Swapping side chains in a minibinder against an IS110 family transposase

A phenylalanine on one strand of the target, an IS110 family transposase from Paenibacillus, lay where a loop, a strand and a helix of the starting binder converged. That binder, a minibinder of 89 residues, was altered through a series of candidates, each built on the best design so far. All structures and binding effects here were model predictions, and experiments might show something different.

Target sequence, possibly a single domain of the protein: MEPVVGVDVAKGSSVIQAFQKRNEPVGKAIVIEHVASGFEQFTEVLGALQAETGVAPVVVLEATGHYHRALVSCLNRSGYTYYIVNPLPSNRAKGTQFTQS

Starting binder sequence: MNFGDARVRLEVEPDPDNPGTYRLIITVRRGGREIRVTIPNLPAPPPEIFGRAIILLLRARREGIPLDERFLRALARQFSDDPTVEVRD

Backbone model:
Amino acid sequence: MEPVVGVDVAKGSSVIQAFQKRNEPVGKAIVIEHVASGFEQFTEVLGALQAETGVAPVVVLEATGHYHRALVSCLNRSGYTYYIVNPLPSNRAKGTQFTQS
Amino acid sequence: MNFGDARVRLEVEPDPDNPGTYRLIITVRRGGREIRVTIPNLPAPPPEIFGRAIILLLRARREGIPLDERFLRALARQFSDDPTVEVRD
């Protein structure tokens, strides 16, 4: 079973957590800043998972307007498989139907 | 995943009662207590199911929400209207 990395995408950074064999987390959750050094760290995590398991990890992230675009660009350059999923129900603002400013 | 003194396990496997789908099993162990949630009949690919669960757990940690029965029932309902929750001491 391939390792899976879940990504909680926010403005300027993401928190990632990997799971693999025995369906338990691999290490601590890691904060990845949305800058070059952060994306280098993210790629190192993915590469380490692949080296350890022999299988490329799969990345799962939520669509968050524009904040996930740099992360997706990193994944495309690195060639990892990813799923972008719709946000799960949580605190949606009901006031979004206002028509005036 | 480390949530203070809690240990989390995620399992995705074929659902024997609903062929062609999967079930998600979330086990949280804290002290001598174990909470297990089984969410049946999930049509998505296993990595997507795993990833959605991981994201919800990360979000709970960010918000300081404890992984108790109330939270796990709420999390399970985001996947299914009919999850099974077991608590063991």

Once the binder acquired R9I/R59M, the complex was predicted to be less stable. On the binder's first strand, R9 had formed a salt bridge with target E24 and a hydrogen bond to the backbone of target R22, whereas isoleucine only rested against target N23. On the first helix, R59 had paired with target D8 and E62, while methionine just grazed D8. Removing positive charges beside these acids was probably costly, though neither swap was tested alone.

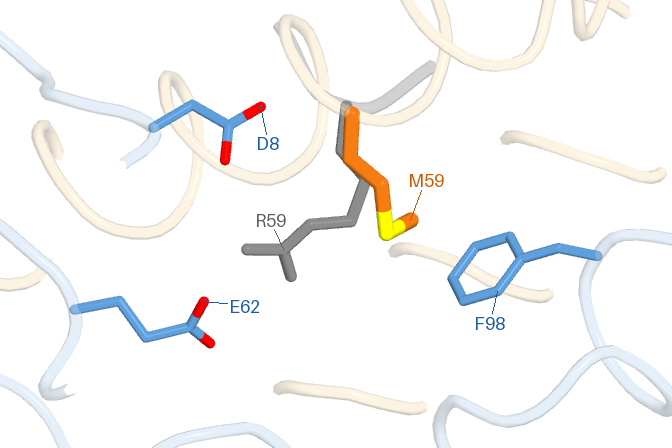
R59M is shown with target D8, E62 and F98, with the old side chain in gray, the new one in orange and the target's residues in blue. Each close-up shows one of several predicted models, with close polar atoms joined by dashes; some don't hold up in repeat predictions, and the text doesn't count them.

With V8F, predicted binding was about unchanged relative to the best design so far. Valine on the first strand had only brushed target F19, E24 and P25. The larger ring packed against F19, but binder I54 lost contact with target V4. The gain and loss may have cancelled, and the swap was not kept.

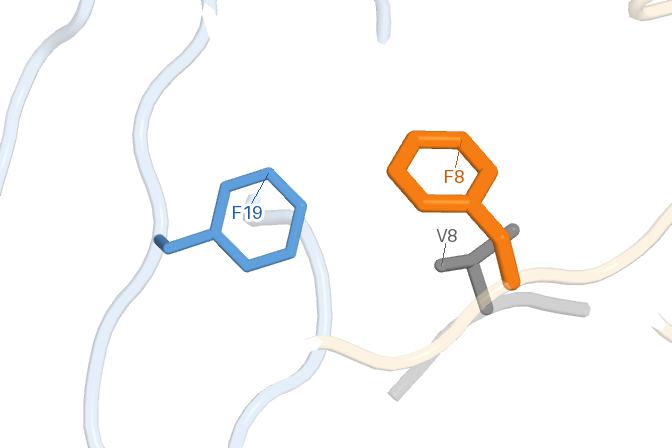
V8F is shown beside target F19.

In modelled binding, the L10S/R62E candidate was impaired. L10, on the first strand, had packed against target F19; serine kept a backbone hydrogen bond to target N23 but gave up that packing. On the first helix, glutamate at 62 ended the salt bridge to target D8, and the binder as a whole shifted. Either the lost nonpolar contact or the reversed charge could have been responsible.

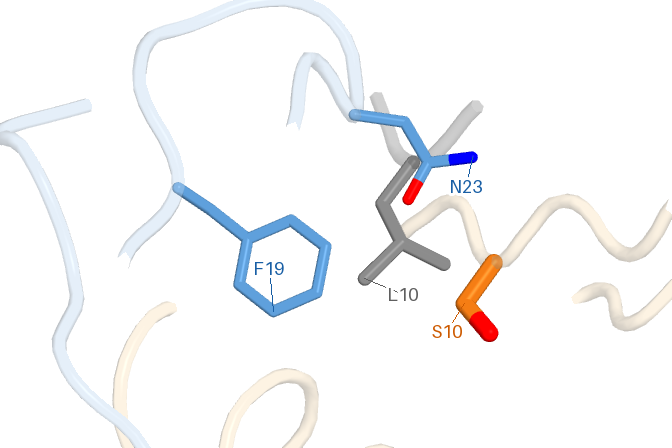
L10S is shown with target F19 and N23.

For L58A, the predicted outcome was a loss of affinity. From the first helix, leucine had reached across target D8, V15, I16 and Q17. With alanine, the binder could not be placed reliably, so its new contacts were unknown. A lone methyl group was probably too small to cover that patch.

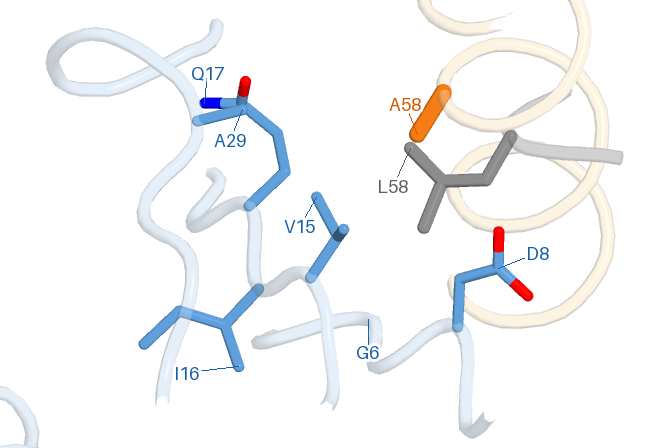
L58A is shown with target residues including D8, V15, I16 and Q17.

With M1V/R52E in the binder, the complex was expected to be far less stable. Binder M1, in the opening loop, had touched target Q17, F19 and P25. R52, on the first helix, had lain against target V85 and L88 and hydrogen-bonded to the backbone of target N86. No trustworthy arrangement emerged for this candidate. Glutamate cannot donate a hydrogen bond as arginine does, a plausible cause that could not be separated from the effect of M1V.

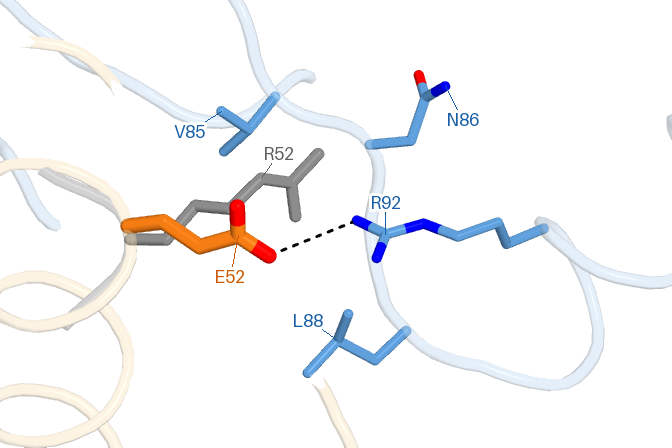
R52E is shown with target V85, N86, L88 and R92.

The P47K/R52Y swaps greatly weakened predicted binding relative to the best design so far. P47, early in the first helix, had sat against target V58, and the altered binder had no dependable placement. The candidate gave up both a rigid proline and the arginine that reached the target backbone, and either loss might have mattered.

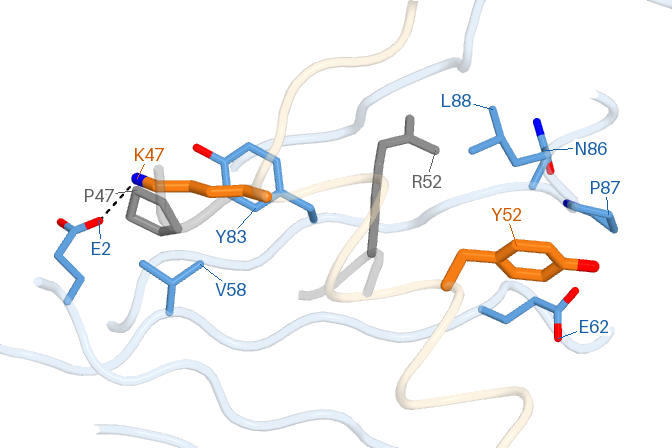
R52Y and P47K are shown with target residues including V58, Y83, N86 and L88.

In computed binding, the P43E/F79H candidate was improved. Binder position 43, in a loop, made no lasting target contact before or after. On the second helix, histidine at 79 settled against target L88, where phenylalanine had found no steady partner, and binder R9 gained packing with target E24. The histidine contact offered a possible explanation, but an indirect effect of E43 could not be excluded. Both swaps were carried forward.

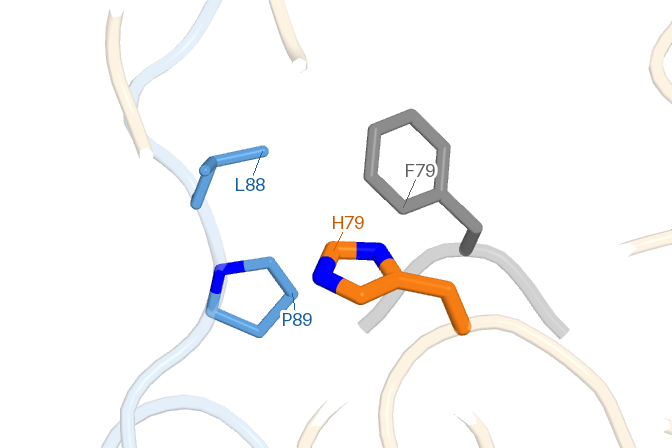
F79H is shown with target L88 and P89.

For E11T, the prediction was essentially no change in affinity. Glutamate on the first strand had leaned on target N23, which the shorter threonine scarcely reached. Elsewhere, binder L24, L42 and R52 picked up target F98, while binder F50 lost the target's M1. The added contacts brought no clear benefit, and E11 stayed.

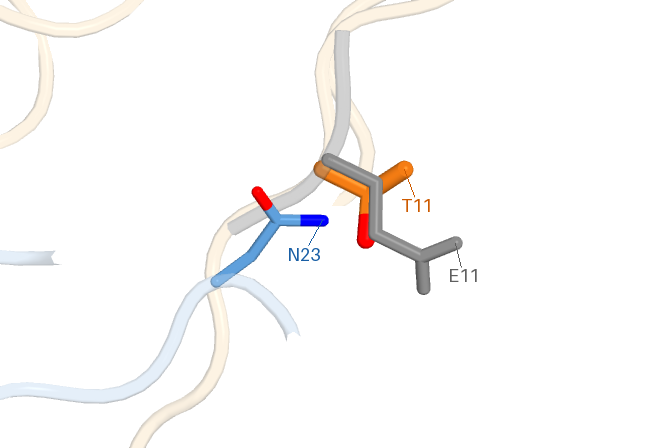
E11T is shown beside target N23.

When the binder took on P47L, the modelled complex became less stable. Leucine kept the contact with target V58 and added target M1 and V4. However, the binder shifted: its E48 met target F98, its F50 left target M1, and its I54 left target V4. The bulkier side chain may have won its contacts at the expense of the rest of the helix.

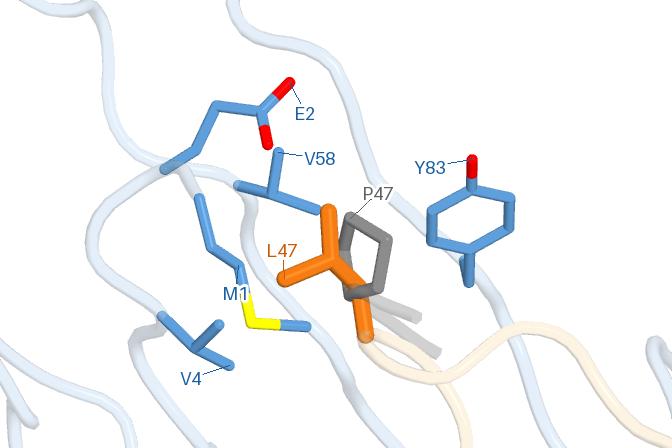
P47L is shown with target residues including M1, V4 and V58.

With R61Y, computed binding weakened relative to the best design so far. This arginine on the first helix had only skimmed target V15 and A29, and tyrosine made no consistent contact. Binder R62 gained target V15, while binder E11 lost target N23. These small changes did not clearly explain the result.

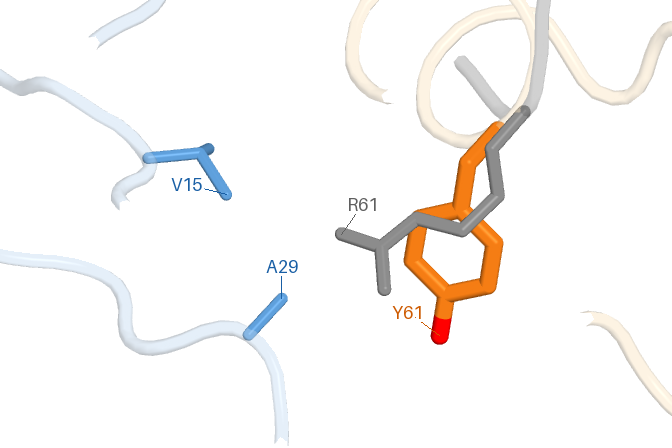
R61Y is shown with target V15 and A29.

As for predicted binding, the P47D candidate was impaired. Aspartate still touched target V58, and binder L42 and R52 gained target F98, so lost contacts were not the explanation. Since nonpolar leucine and charged aspartate both fared worse, proline's constrained backbone may have been what suited the beginning of this helix.

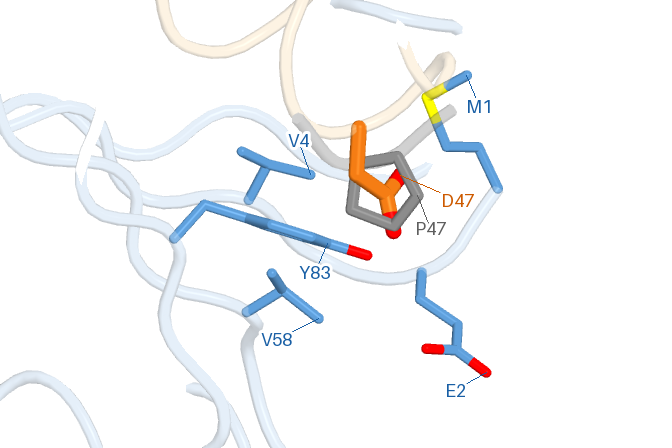
P47D is shown with target residues including E2, V4, V58 and Y83.

For M1R/Q78N, the predicted outcome was a gain of affinity. By this stage binder M1 had no stable target contact, and arginine made none either. On the second helix, Q78 had lightly touched target S90 and K94, whereas the shorter asparagine packed against target N91. Binder L56 and H79 also gained target F98. A closer fit to this target loop may have helped, although neither swap could be credited alone. Both were carried forward.

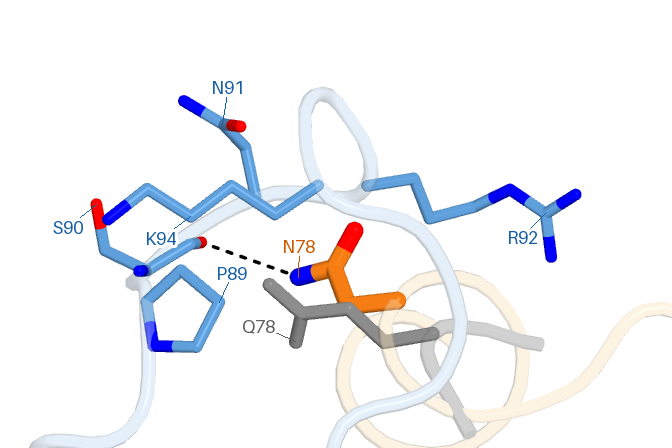
Q78N is shown with target residues including S90, N91 and K94.

Given R52W, the binder was predicted to form a less stable complex. Arginine had been packing against target V85 and F98 while hydrogen-bonding to the backbone at target N86 and Q97. Tryptophan touched target P87 instead, and binder L56 and H79 lost F98. The site appeared to prefer a long, flexible hydrogen-bond donor, a reading consistent with the glutamate and tyrosine candidates.

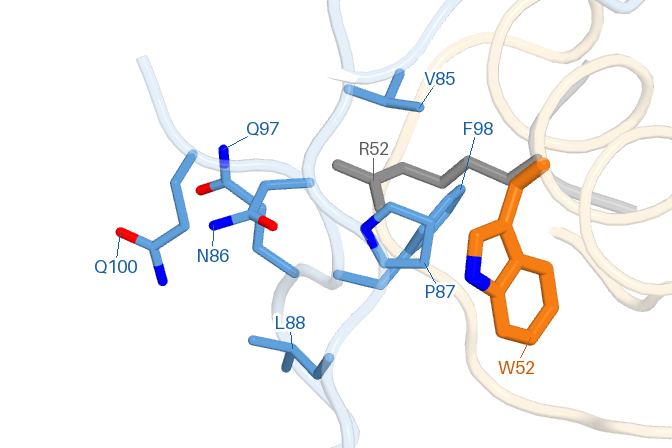
R52W is shown with target residues including V85, N86, P87, Q97 and F98.

The I54M swap sharply weakened modelled binding relative to the best design so far. Isoleucine on the first helix had nestled among target V4, G6, Q17 and F19, and with methionine the binder's position became uncertain. Both side chains are nonpolar, so shape was the likelier issue: isoleucine is compact and branched, methionine longer and more flexible.

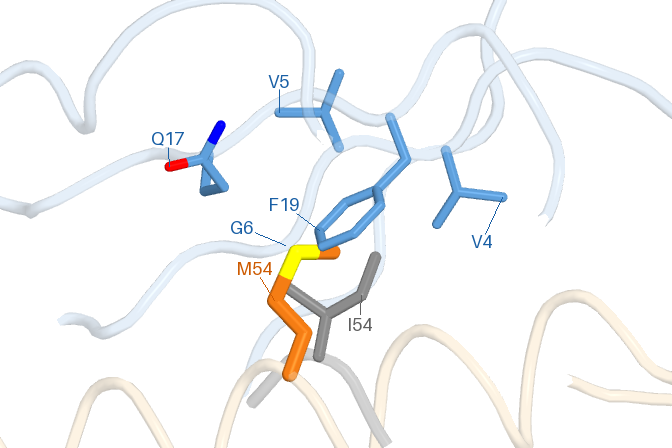
I54M is shown with target V4, V5, G6, Q17 and F19.

In predicted binding, the N2P/I54T candidate was severely impaired. In the opening loop, N2 had touched target P25 and hydrogen-bonded to the backbone of target G27; proline touched Q17 and P25 but lost that bond. Threonine at 54 retained target G6, Q17 and F19 but no longer reached V4. Binder R9, E48 and F50 also lost contacts, though binder R59 regained a salt bridge to target D8. A smaller, more polar residue at 54 probably fitted poorly, but N2P may have shared the blame.

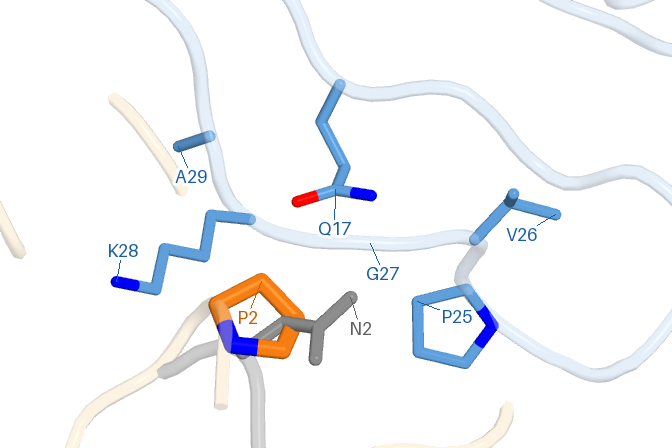
N2P is shown with target residues including Q17, P25 and G27.

For F50K, the computed outcome was a gain of affinity. Phenylalanine on the first helix had packed against target V4, F19 and N23. Lysine kept V4 and formed a hydrogen bond to N23, while binder R9 gained packing with target N23 and binder I39 with target F98. Lysine's hydrocarbon stem and charged tip seemed to suit this boundary between nonpolar and polar surface. The swap was carried forward.

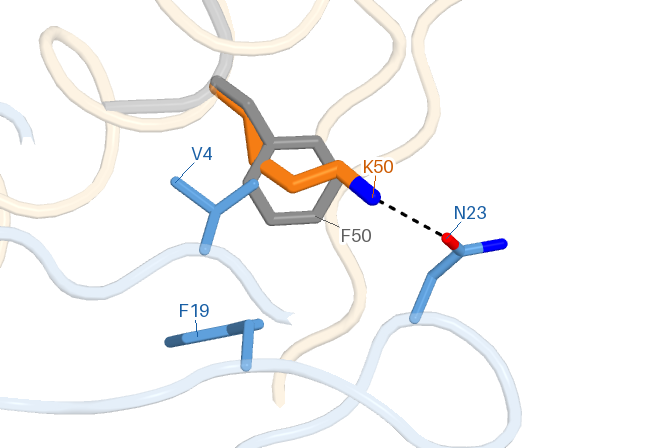
F50K is shown with target V4, F19 and N23.

After the binder acquired I39V/I54L, the complex was predicted to be far less stable. I39, on the third strand, had rested on target F98, and I54 had filled its site beside target V4 and F19. The candidate could not be positioned with confidence. Valine is shorter than isoleucine and leucine branches at a different carbon, so either could have spoiled a close fit, though the earlier swaps at 54 cast suspicion on I54L.

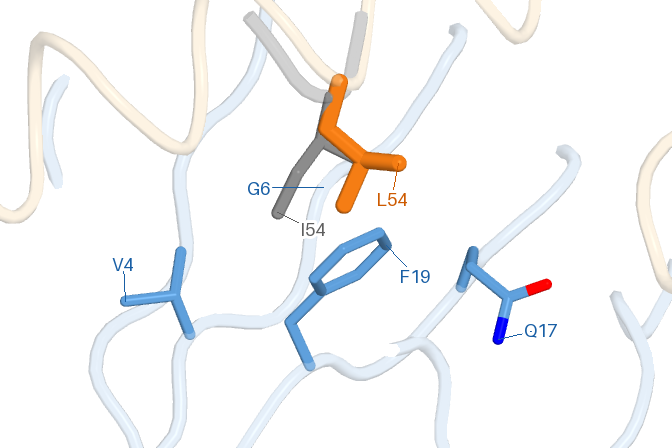
I54L is shown with target V4, G6, Q17 and F19.

The best design overall carried M1R/P43E/F50K/Q78N/F79H. It was predicted to bind far better than the starting design, and its interface was modelled with confidence.

Final binder sequence: RNFGDARVRLEVEPDPDNPGTYRLIITVRRGGREIRVTIPNLEAPPPEIKGRAIILLLRARREGIPLDERFLRALARNHSDDPTVEVRD

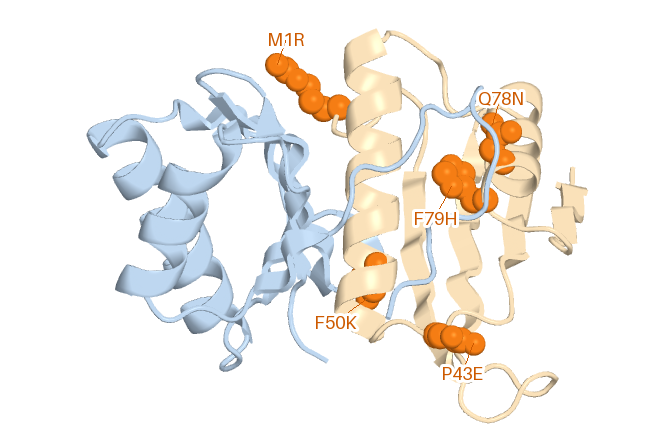
The whole final complex is shown with the target in pale blue, the binder in pale orange and the side chains that differ from the start as orange spheres.

Taken together, the predictions favored a binder whose first helix fitted closely against the target's strands. That meant isoleucine at 54 against target V4, G6, Q17 and F19, leucine at 58 over target V15 to Q17, and proline at 47 beside target V58. Around this core they favored long, positively charged side chains: arginine at 52 reaching the target's loop backbone, and lysine at 50 bonding to target N23. Binder R59 and R62 paired with target E62 and D8, respectively, and binder R9 and L10 lay along target F19, N23 and E24, although these positions were only tested in double swaps.

The favored design also gathered binder L24, I39, L42, R52, A53, L56 and H79 around target F98, with N78 and H79 each having arrived in a beneficial pair of swaps. The predictions argued against reshaping position 54, even conservatively, shrinking 58, replacing proline at 47, or placing an aromatic ring at 52 or 61. More tentatively, they argued against removing the positive charges that faced the target's acidic residues.